# Mutating a minibinder against a Pre-C2HC domain-containing protein

The surface this binder covers consists of β-strands and neighbouring loops, mixing hydrophobic and basic side chains. It belongs to a Pre-C2HC domain-containing protein from the spider Argiope bruennichi, and the sequence used may be just one domain.

Target sequence: MSFICLGENSTVLIYPKEEKPNTNVQDLLKKELQQSETTVKIKSVRRIQKGGLAITCKREEGLQKFTETLKEKEAITENTTTKRPGMRHPSIIIYNVPNNIQMEDVQKAIRAHTENPEHLKLRFKMRGRTKDTSHLILEAPSEAFHLKNLRRIAVYWEMFHLREFHHVKRC

Starting 68-residue binder: GVEMEKHENYYNLALRSGGRTYYAVAAFDYDANYAELWVHKSYSERNIRRLADAVLKKFDKVEVIILD

Co-folded model of the target and the binder:
Amino acid sequence: MSFICLGENSTVLIYPKEEKPNTNVQDLLKKELQQSETTVKIKSVRRIQKGGLAITCKREEGLQKFTETLKEKEAITENTTTKRPGMRHPSIIIYNVPNNIQMEDVQKAIRAHTENPEHLKLRFKMRGRTKDTSHLILEAPSEAFHLKNLRRIAVYWEMFHLREFHHVKRC
Amino acid sequence: GVEMEKHENYYNLALRSGGRTYYAVAAFDYDANYAELWVHKSYSERNIRRLADAVLKKFDKVEVIILD
């Protein structure tokens, strides 16, 4: 049923740093790489969410060379961060949460079962099976995150079914 | 057909079939060349395929994730 398979192209994602949110990544790269003697062939450049930019090279070697070029430019390294795609964090699914429950309280309940202080980010909600409820799909803070054997969580006076979904290793 | 409402990192999908509406989510991330299609366990294979076909109009690949 799953149709997922990682593509053969190699891509890096470049985002503004949180402390520099007004950085125009595309303009910065054009400015800083204009004088560069790069031999890397870029297959595509695509604007993505959060002001980011996706750079695709045909081969991994080309992408690695491009990435090293970025690291040589202080203006780029001081204003942006880079990430490789395909590294999906686990999802935490909490079923049938009443729509009036605050996300902060859900977060507190989850964090009580982990030593990781980072907040889980809400990816999206789905319509719950019960009236006026939603399934909450949260992103775990890291690839190695686990809520060991946790299957239910208490928020206030109610118990909610919880699951971890771990993506299959990409091919 | 399938209606798709775009959000920053996902689409809300609605499939009308047999007098019912089947809701789903197509979640995507930074590379945008594939999406996760989140569906309920009770959905038929035919309806899942119709939802997946709608996602494949916007993405190269889809991973189907079935909620219990």

Every structure here is predicted, and every binding outcome is inferred from those models without measurement. Mutations are always in the binder. Each design is built on and compared with the reference, the best design so far.

## Methionine in place of Tyr43

Predicted annotation for this mutation: affinity-enhancing. Neither side chain keeps contact with the target from this loop, and binder Ile66 loses its packing on target Met1, so the contacts do not explain the gain. This becomes the reference.

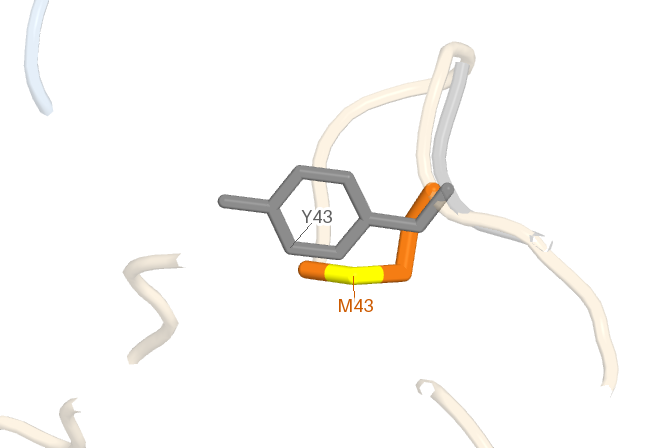
Methionine in place of Tyr43, with the old binder overlaid on the new pose; close-ups show old side chains gray, new ones orange and target residues blue, though none is near enough here. Throughout, dashed lines are the polar contacts of just the one model drawn; only those that persist from model to model count as bonds in the text.

## Glycine in place of Ala32, phenylalanine in place of Trp38, lysine in place of Arg49

What these mutations do, basically, is reduce predicted binding. Trp38, on strand 4, spans target Ser91, Ile93, Phe124, Met126, Ile137 and Phe165; the smaller ring keeps only Phe124 and Met126. Gly32 gives up target Pro85, Lys49 loses a glancing contact with target Leu6, and the pose shifts. Lost hydrophobic packing is a plausible cause, but no mutation is isolated. The reference stays.

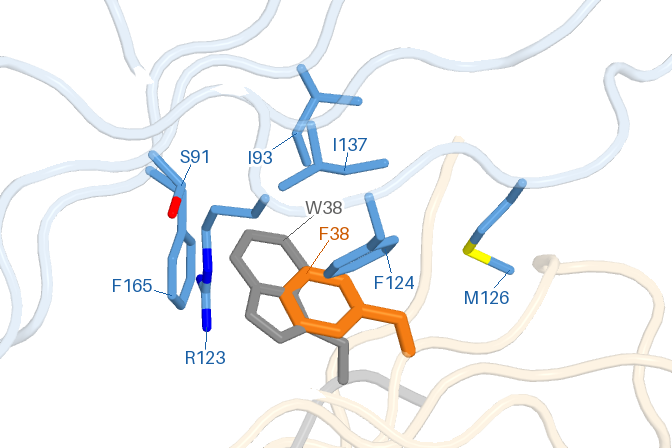
Phenylalanine in place of Trp38, with target Ile93, Phe124, Met126 and Ile137.

## Aspartate in place of Asn12, glutamate in place of His40, alanine in place of Glu63

Now, when it comes to this trio, modelled binding gets better. Loop residue 40 trades packing on target Met126 for a salt bridge to Arg129 and a hydrogen bond to His135, a sensible match for an acid. On strand 5, residue 63 leaves target His167 and Cys171 for Phe3. Residue 12 makes no steady contact either way. The credit cannot be divided, and all three carry forward.

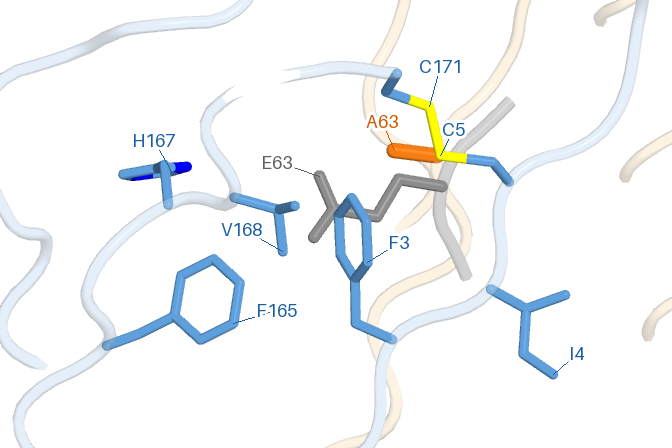
Alanine in place of Glu63, with target Phe3, His167 and Cys171.

## Glutamate in place of Val62, serine in place of Asp68

Predicted annotation for this pair: strongly affinity-reducing. Val62, on strand 5, packs against target Leu6 and pairs with its backbone. Terminal Asp68 hydrogen-bonds to target Met1, Tyr95 and Arg129 and forms a salt bridge with Arg163. The binder adopts a different pose in which both positions lose contact. A charge beside leucine may disrupt the strand pairing, though the mutations are not separated. Both are dropped.

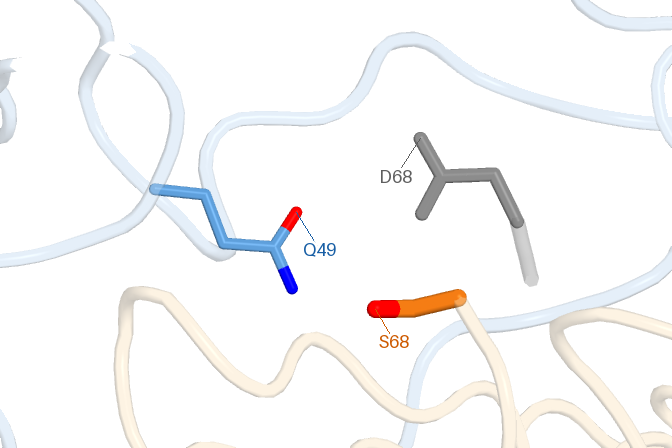
Serine in place of Asp68, with the old binder overlaid on the new pose and target Gln49 drawn.

## Tyrosine in place of Ala32, threonine in place of Asp60, tyrosine in place of Asp68

The modelled effect here is to reduce binding. Tyr68 keeps only a backbone hydrogen bond to target Tyr95, losing the salt bridge. Tyr32 leaves target Pro85 and just brushes Asn9, while Thr60 loses faint contacts with target residues 6–9. Neighbouring binder Asp31 also lets go of target Arg46, Ile48 and Gln49, perhaps because tyrosine crowds its loop. The reference stays.

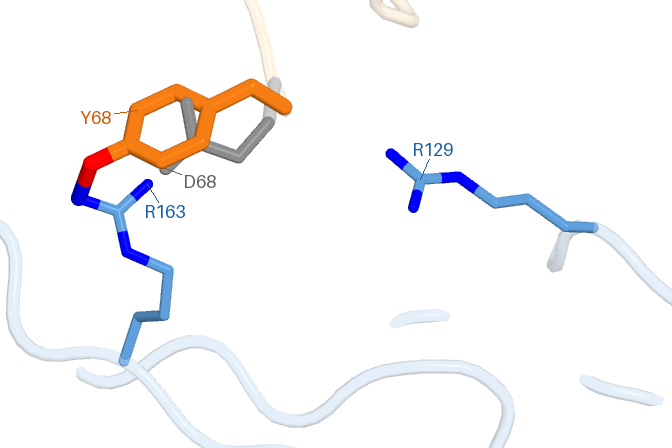
Tyrosine in place of Asp68, with the old binder overlaid on the new pose and target Arg129 and Arg163 drawn.

## Threonine in place of Asp68

With this mutation, predicted binding stays about where it was. Threonine still packs on target Met1 and hydrogen-bonds to Tyr95, Arg129 and Arg163. A small polar side chain can apparently stand in for the salt bridge. Asp68 is retained.

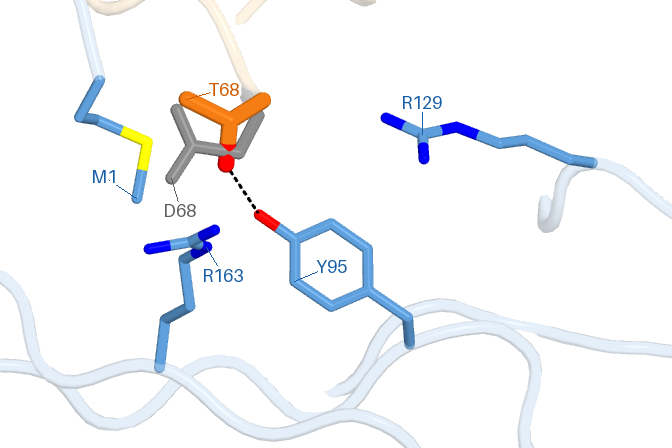
Threonine in place of Asp68, with target Met1, Tyr95, Arg129 and Arg163.

## Threonine in place of Val39, valine in place of Leu67, serine in place of Asp68

Predicted annotation for these three: roughly affinity-neutral. Residue 39, on strand 4, only grazes target Met126 in either form. Loop residue 67 keeps target Tyr95 and Met126, loses His135 and adds a backbone hydrogen bond to Arg129. Ser68 hydrogen-bonds to target Met1, Arg129 and Arg163. Serine is tolerated here, which points toward Glu62 as the earlier problem. None carries forward.

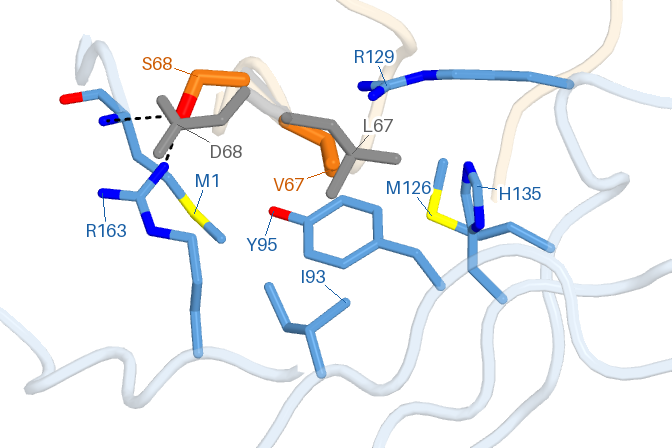
Valine in place of Leu67 and serine in place of Asp68, with target Tyr95, Met126, Arg129 and Arg163.

## Tryptophan in place of Glu40, tyrosine in place of Asp68

What this pair does is lower expected affinity. Trp40 packs on target Tyr95, Met126 and His135, and Tyr68 rests against Arg163, but the salt bridges to Arg129 and Arg163 are gone. Binder Trp38 also loses target Met1 and Ile93. Bulky rings seem a poor exchange for acids at this basic edge. The reference stays.

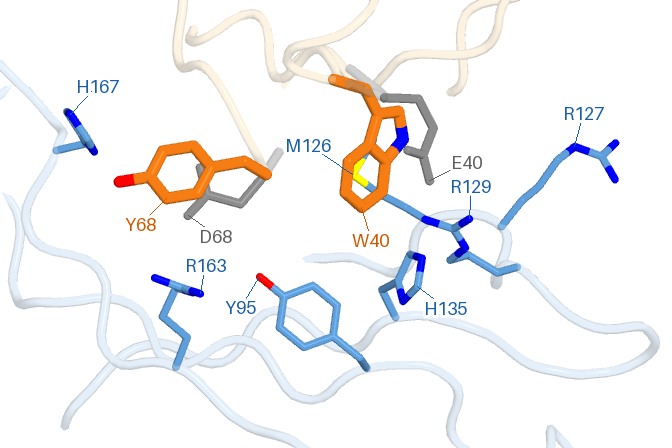
Tryptophan in place of Glu40 and tyrosine in place of Asp68, with target Tyr95, Arg129, His135 and Arg163.

## Asparagine in place of Arg49

As for this helix mutation, modelled binding gets worse. Arg49 only skims target Leu6, and asparagine makes no steady contact. Elsewhere, binder Asp31 loses target Tyr15, Arg46 and Ile48 while binder Asp29 and Tyr30 find new partners, suggesting an indirect effect. Arg49 is retained.

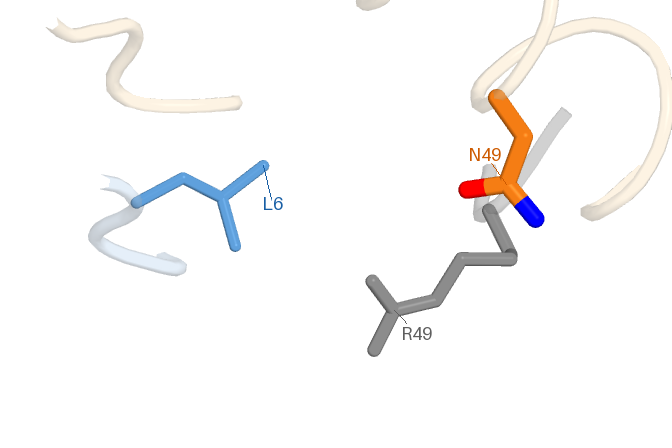
Asparagine in place of Arg49, with target Leu6.

## Aspartate in place of Glu36

Predicted annotation for this mutation: roughly affinity-neutral. Glu36, on strand 4, forms a salt bridge with target Arg123 and a hydrogen bond with His167. The shorter aspartate hardly reaches either, so a nearby negative charge may be enough. Glu36 is retained.

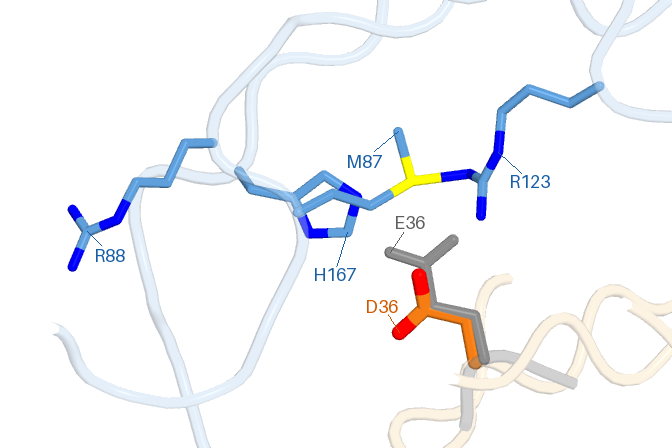
Aspartate in place of Glu36, with target Arg123 and His167.

## Glutamate in place of Tyr30, aspartate in place of Ala63

What these two do, basically, is boost predicted binding. Loop residue 30 still grazes target Arg46, and residue 63 still packs on target Phe3. Contacts are lost elsewhere, including binder Leu56 on target Leu6. Extra negative charge may suit this basic target, but no new contact explains the gain. Both carry forward.

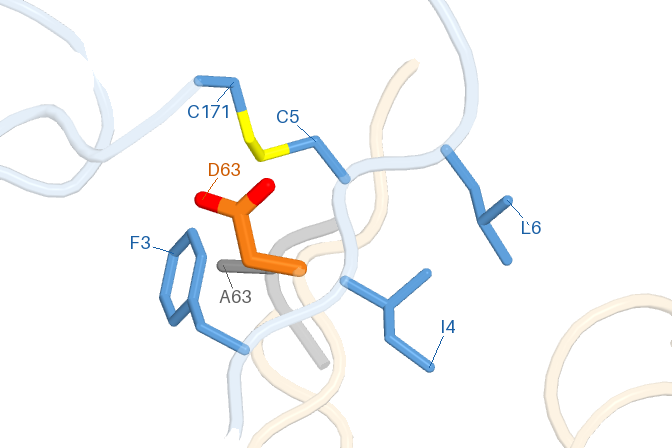
Aspartate in place of Ala63, with target Phe3 and Cys171.

## Valine in place of Ala54

When it comes to this mutation, computed binding gets better. Helix position 54 has no steady target contact with either side chain, but nearby binder Leu56 regains target Leu6. Valine may subtly reposition the helix. This becomes the reference.

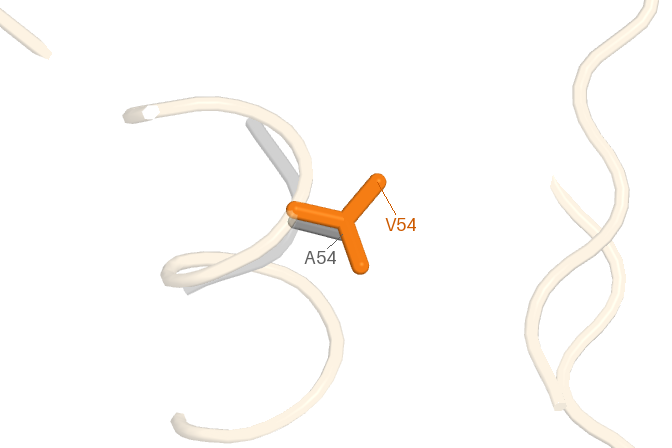
Valine in place of Ala54, with no target residue close enough to draw.

## Phenylalanine in place of Trp38

Predicted annotation for this mutation alone: affinity-reducing. Phenylalanine keeps target Phe124 and Met126 and adds Phe165, but loses Met1, Ile93 and Ile137. The broad hydrophobic patch appears to need tryptophan's larger ring, consistent with the earlier design containing Phe38. Trp38 is retained.

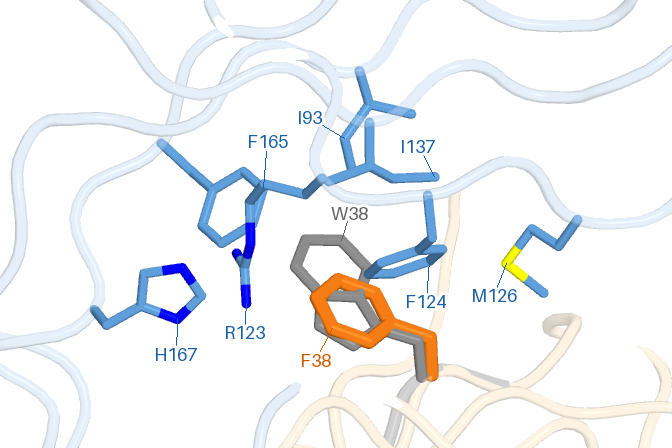
Phenylalanine in place of Trp38, with target Ile93, Phe124, Met126, Ile137 and Phe165.

## Lysine in place of Glu36

What lysine does here is sharply reduce predicted binding. The bonds to target Arg123 and His167 vanish, leaving a faint contact with Met87. Binder Asp29 also loses its salt bridge to target Lys83. Since aspartate is tolerated, the likely problem is positive charge facing arginine. The reference stays.

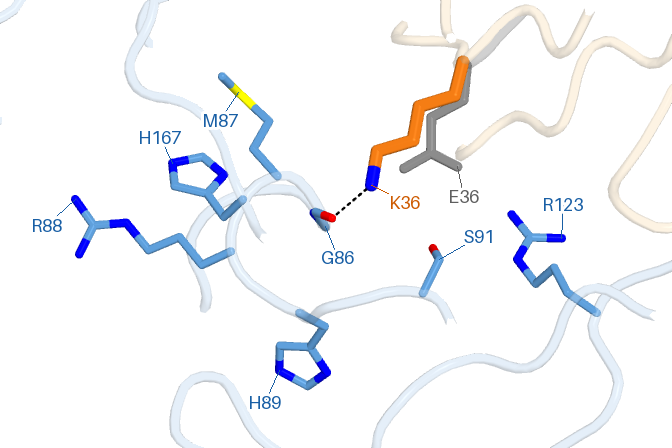
Lysine in place of Glu36, with target Met87, Arg88, Arg123 and His167.

## Alanine in place of Val25, alanine in place of Leu56

With this pair, modelled binding gets worse. Residue 25, on strand 3, keeps target Phe124 but no longer reaches Met126, and helix residue 56 loses target Leu6. The salt bridge from binder Asp68 to target Arg163 also breaks. Both mutations remove hydrophobic packing, and either could be responsible. Both are dropped.

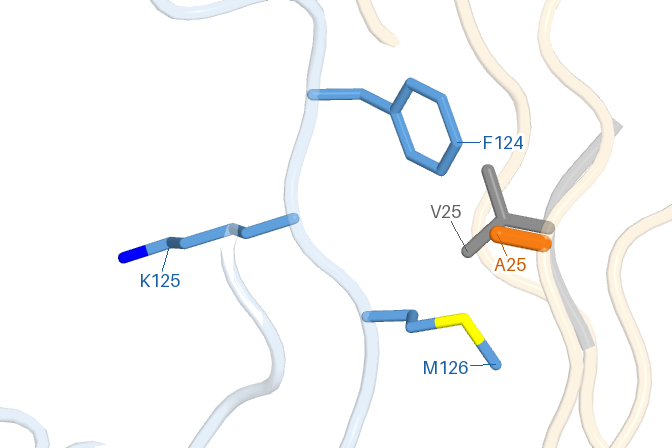
Alanine in place of Val25, with target Phe124, Lys125 and Met126.

## Valine in place of Leu67

Predicted annotation for this mutation alone: strongly affinity-reducing. Valine keeps target Tyr95 and Met126, swaps His135 for Ile93 and gains a backbone hydrogen bond to Arg129. Binder Asp68 loses its bond to target Tyr95, and binder Asp29 its bridge to target Lys83. These changes hardly explain so large a drop. Valine was tolerated alongside Thr39 and Ser68 on an earlier reference, so its cost seems to depend on context. Leu67 is retained.

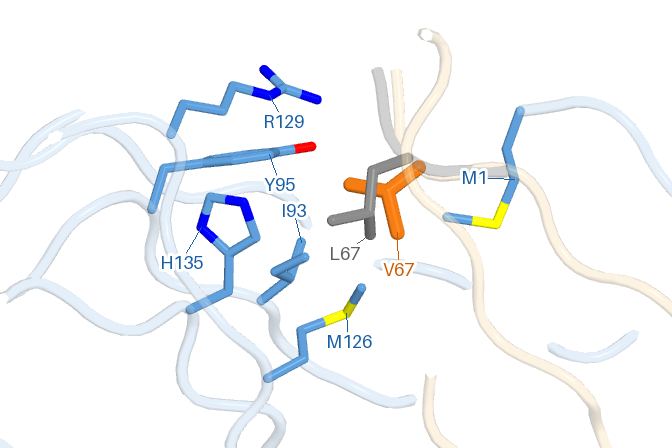
Valine in place of Leu67, with target Ile93, Tyr95, Met126 and His135.

## Aspartate in place of Tyr23

What this mutation does is greatly weaken predicted binding. On strand 3, tyrosine's packing against target Arg127 gives way to a salt bridge, while binder Asp29 and Asp31 lose bonds to target Lys83 and Gln49. An aromatic ring along the arginine may be worth more than a charge pair, and aspartate is generally a poor strand former. The reference stays.

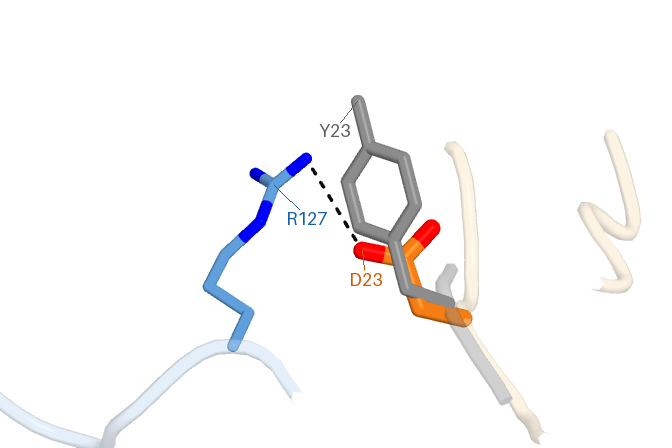
Aspartate in place of Tyr23, with target Arg127.

## What the target wants

The best design is the one that introduces Val54. It also carries Asp12, Glu30, Glu40, Met43 and Asp63. Its predicted binding is far better than the starting design's, and its interface is modelled with confidence.

Final binder: GVEMEKHENYYDLALRSGGRTYYAVAAFDEDANYAELWVEKSMSERNIRRLADVVLKKFDKVDVIILD

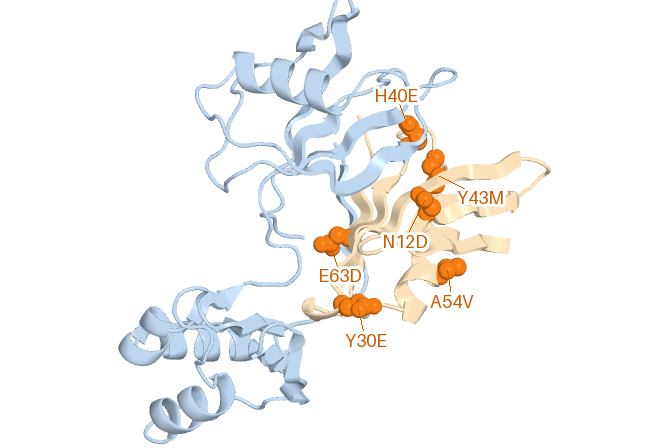
The final complex, with the target pale blue, the binder pale orange and side chains that differ from the start as orange spheres.

The predictions favor a hydrophobic centre, with binder Trp38 spanning target Ile93, Phe124, Met126 and Ile137, supported by binder Val25 and Leu67. Binder Val62, Val64 and Ile66 pair with the backbone of target Leu6, Ile4 and Ser2, and binder Leu56 packs on target Leu6.

Around that centre, they favor an acid at binder position 36 facing target Arg123, but tyrosine at 23 against target Arg127. Binder Glu40 complements target Arg129, and binder position 68 accepts aspartate or a small hydroxyl side chain near target Arg163. Binder Asp29 and Asp31 hold target Lys83 and the region around Arg46; one or both lose contacts in several designs predicted to be weaker. Binder positions 43 and 54 matter without steadily touching the target.

The predictions disfavor a smaller ring at binder position 38, lysine at 36, aspartate at 23, asparagine at 49 and valine alone at 67. Charge at 62, tyrosine at 68 and alanine at 25 or 56 also look risky, though they are tested only in combination.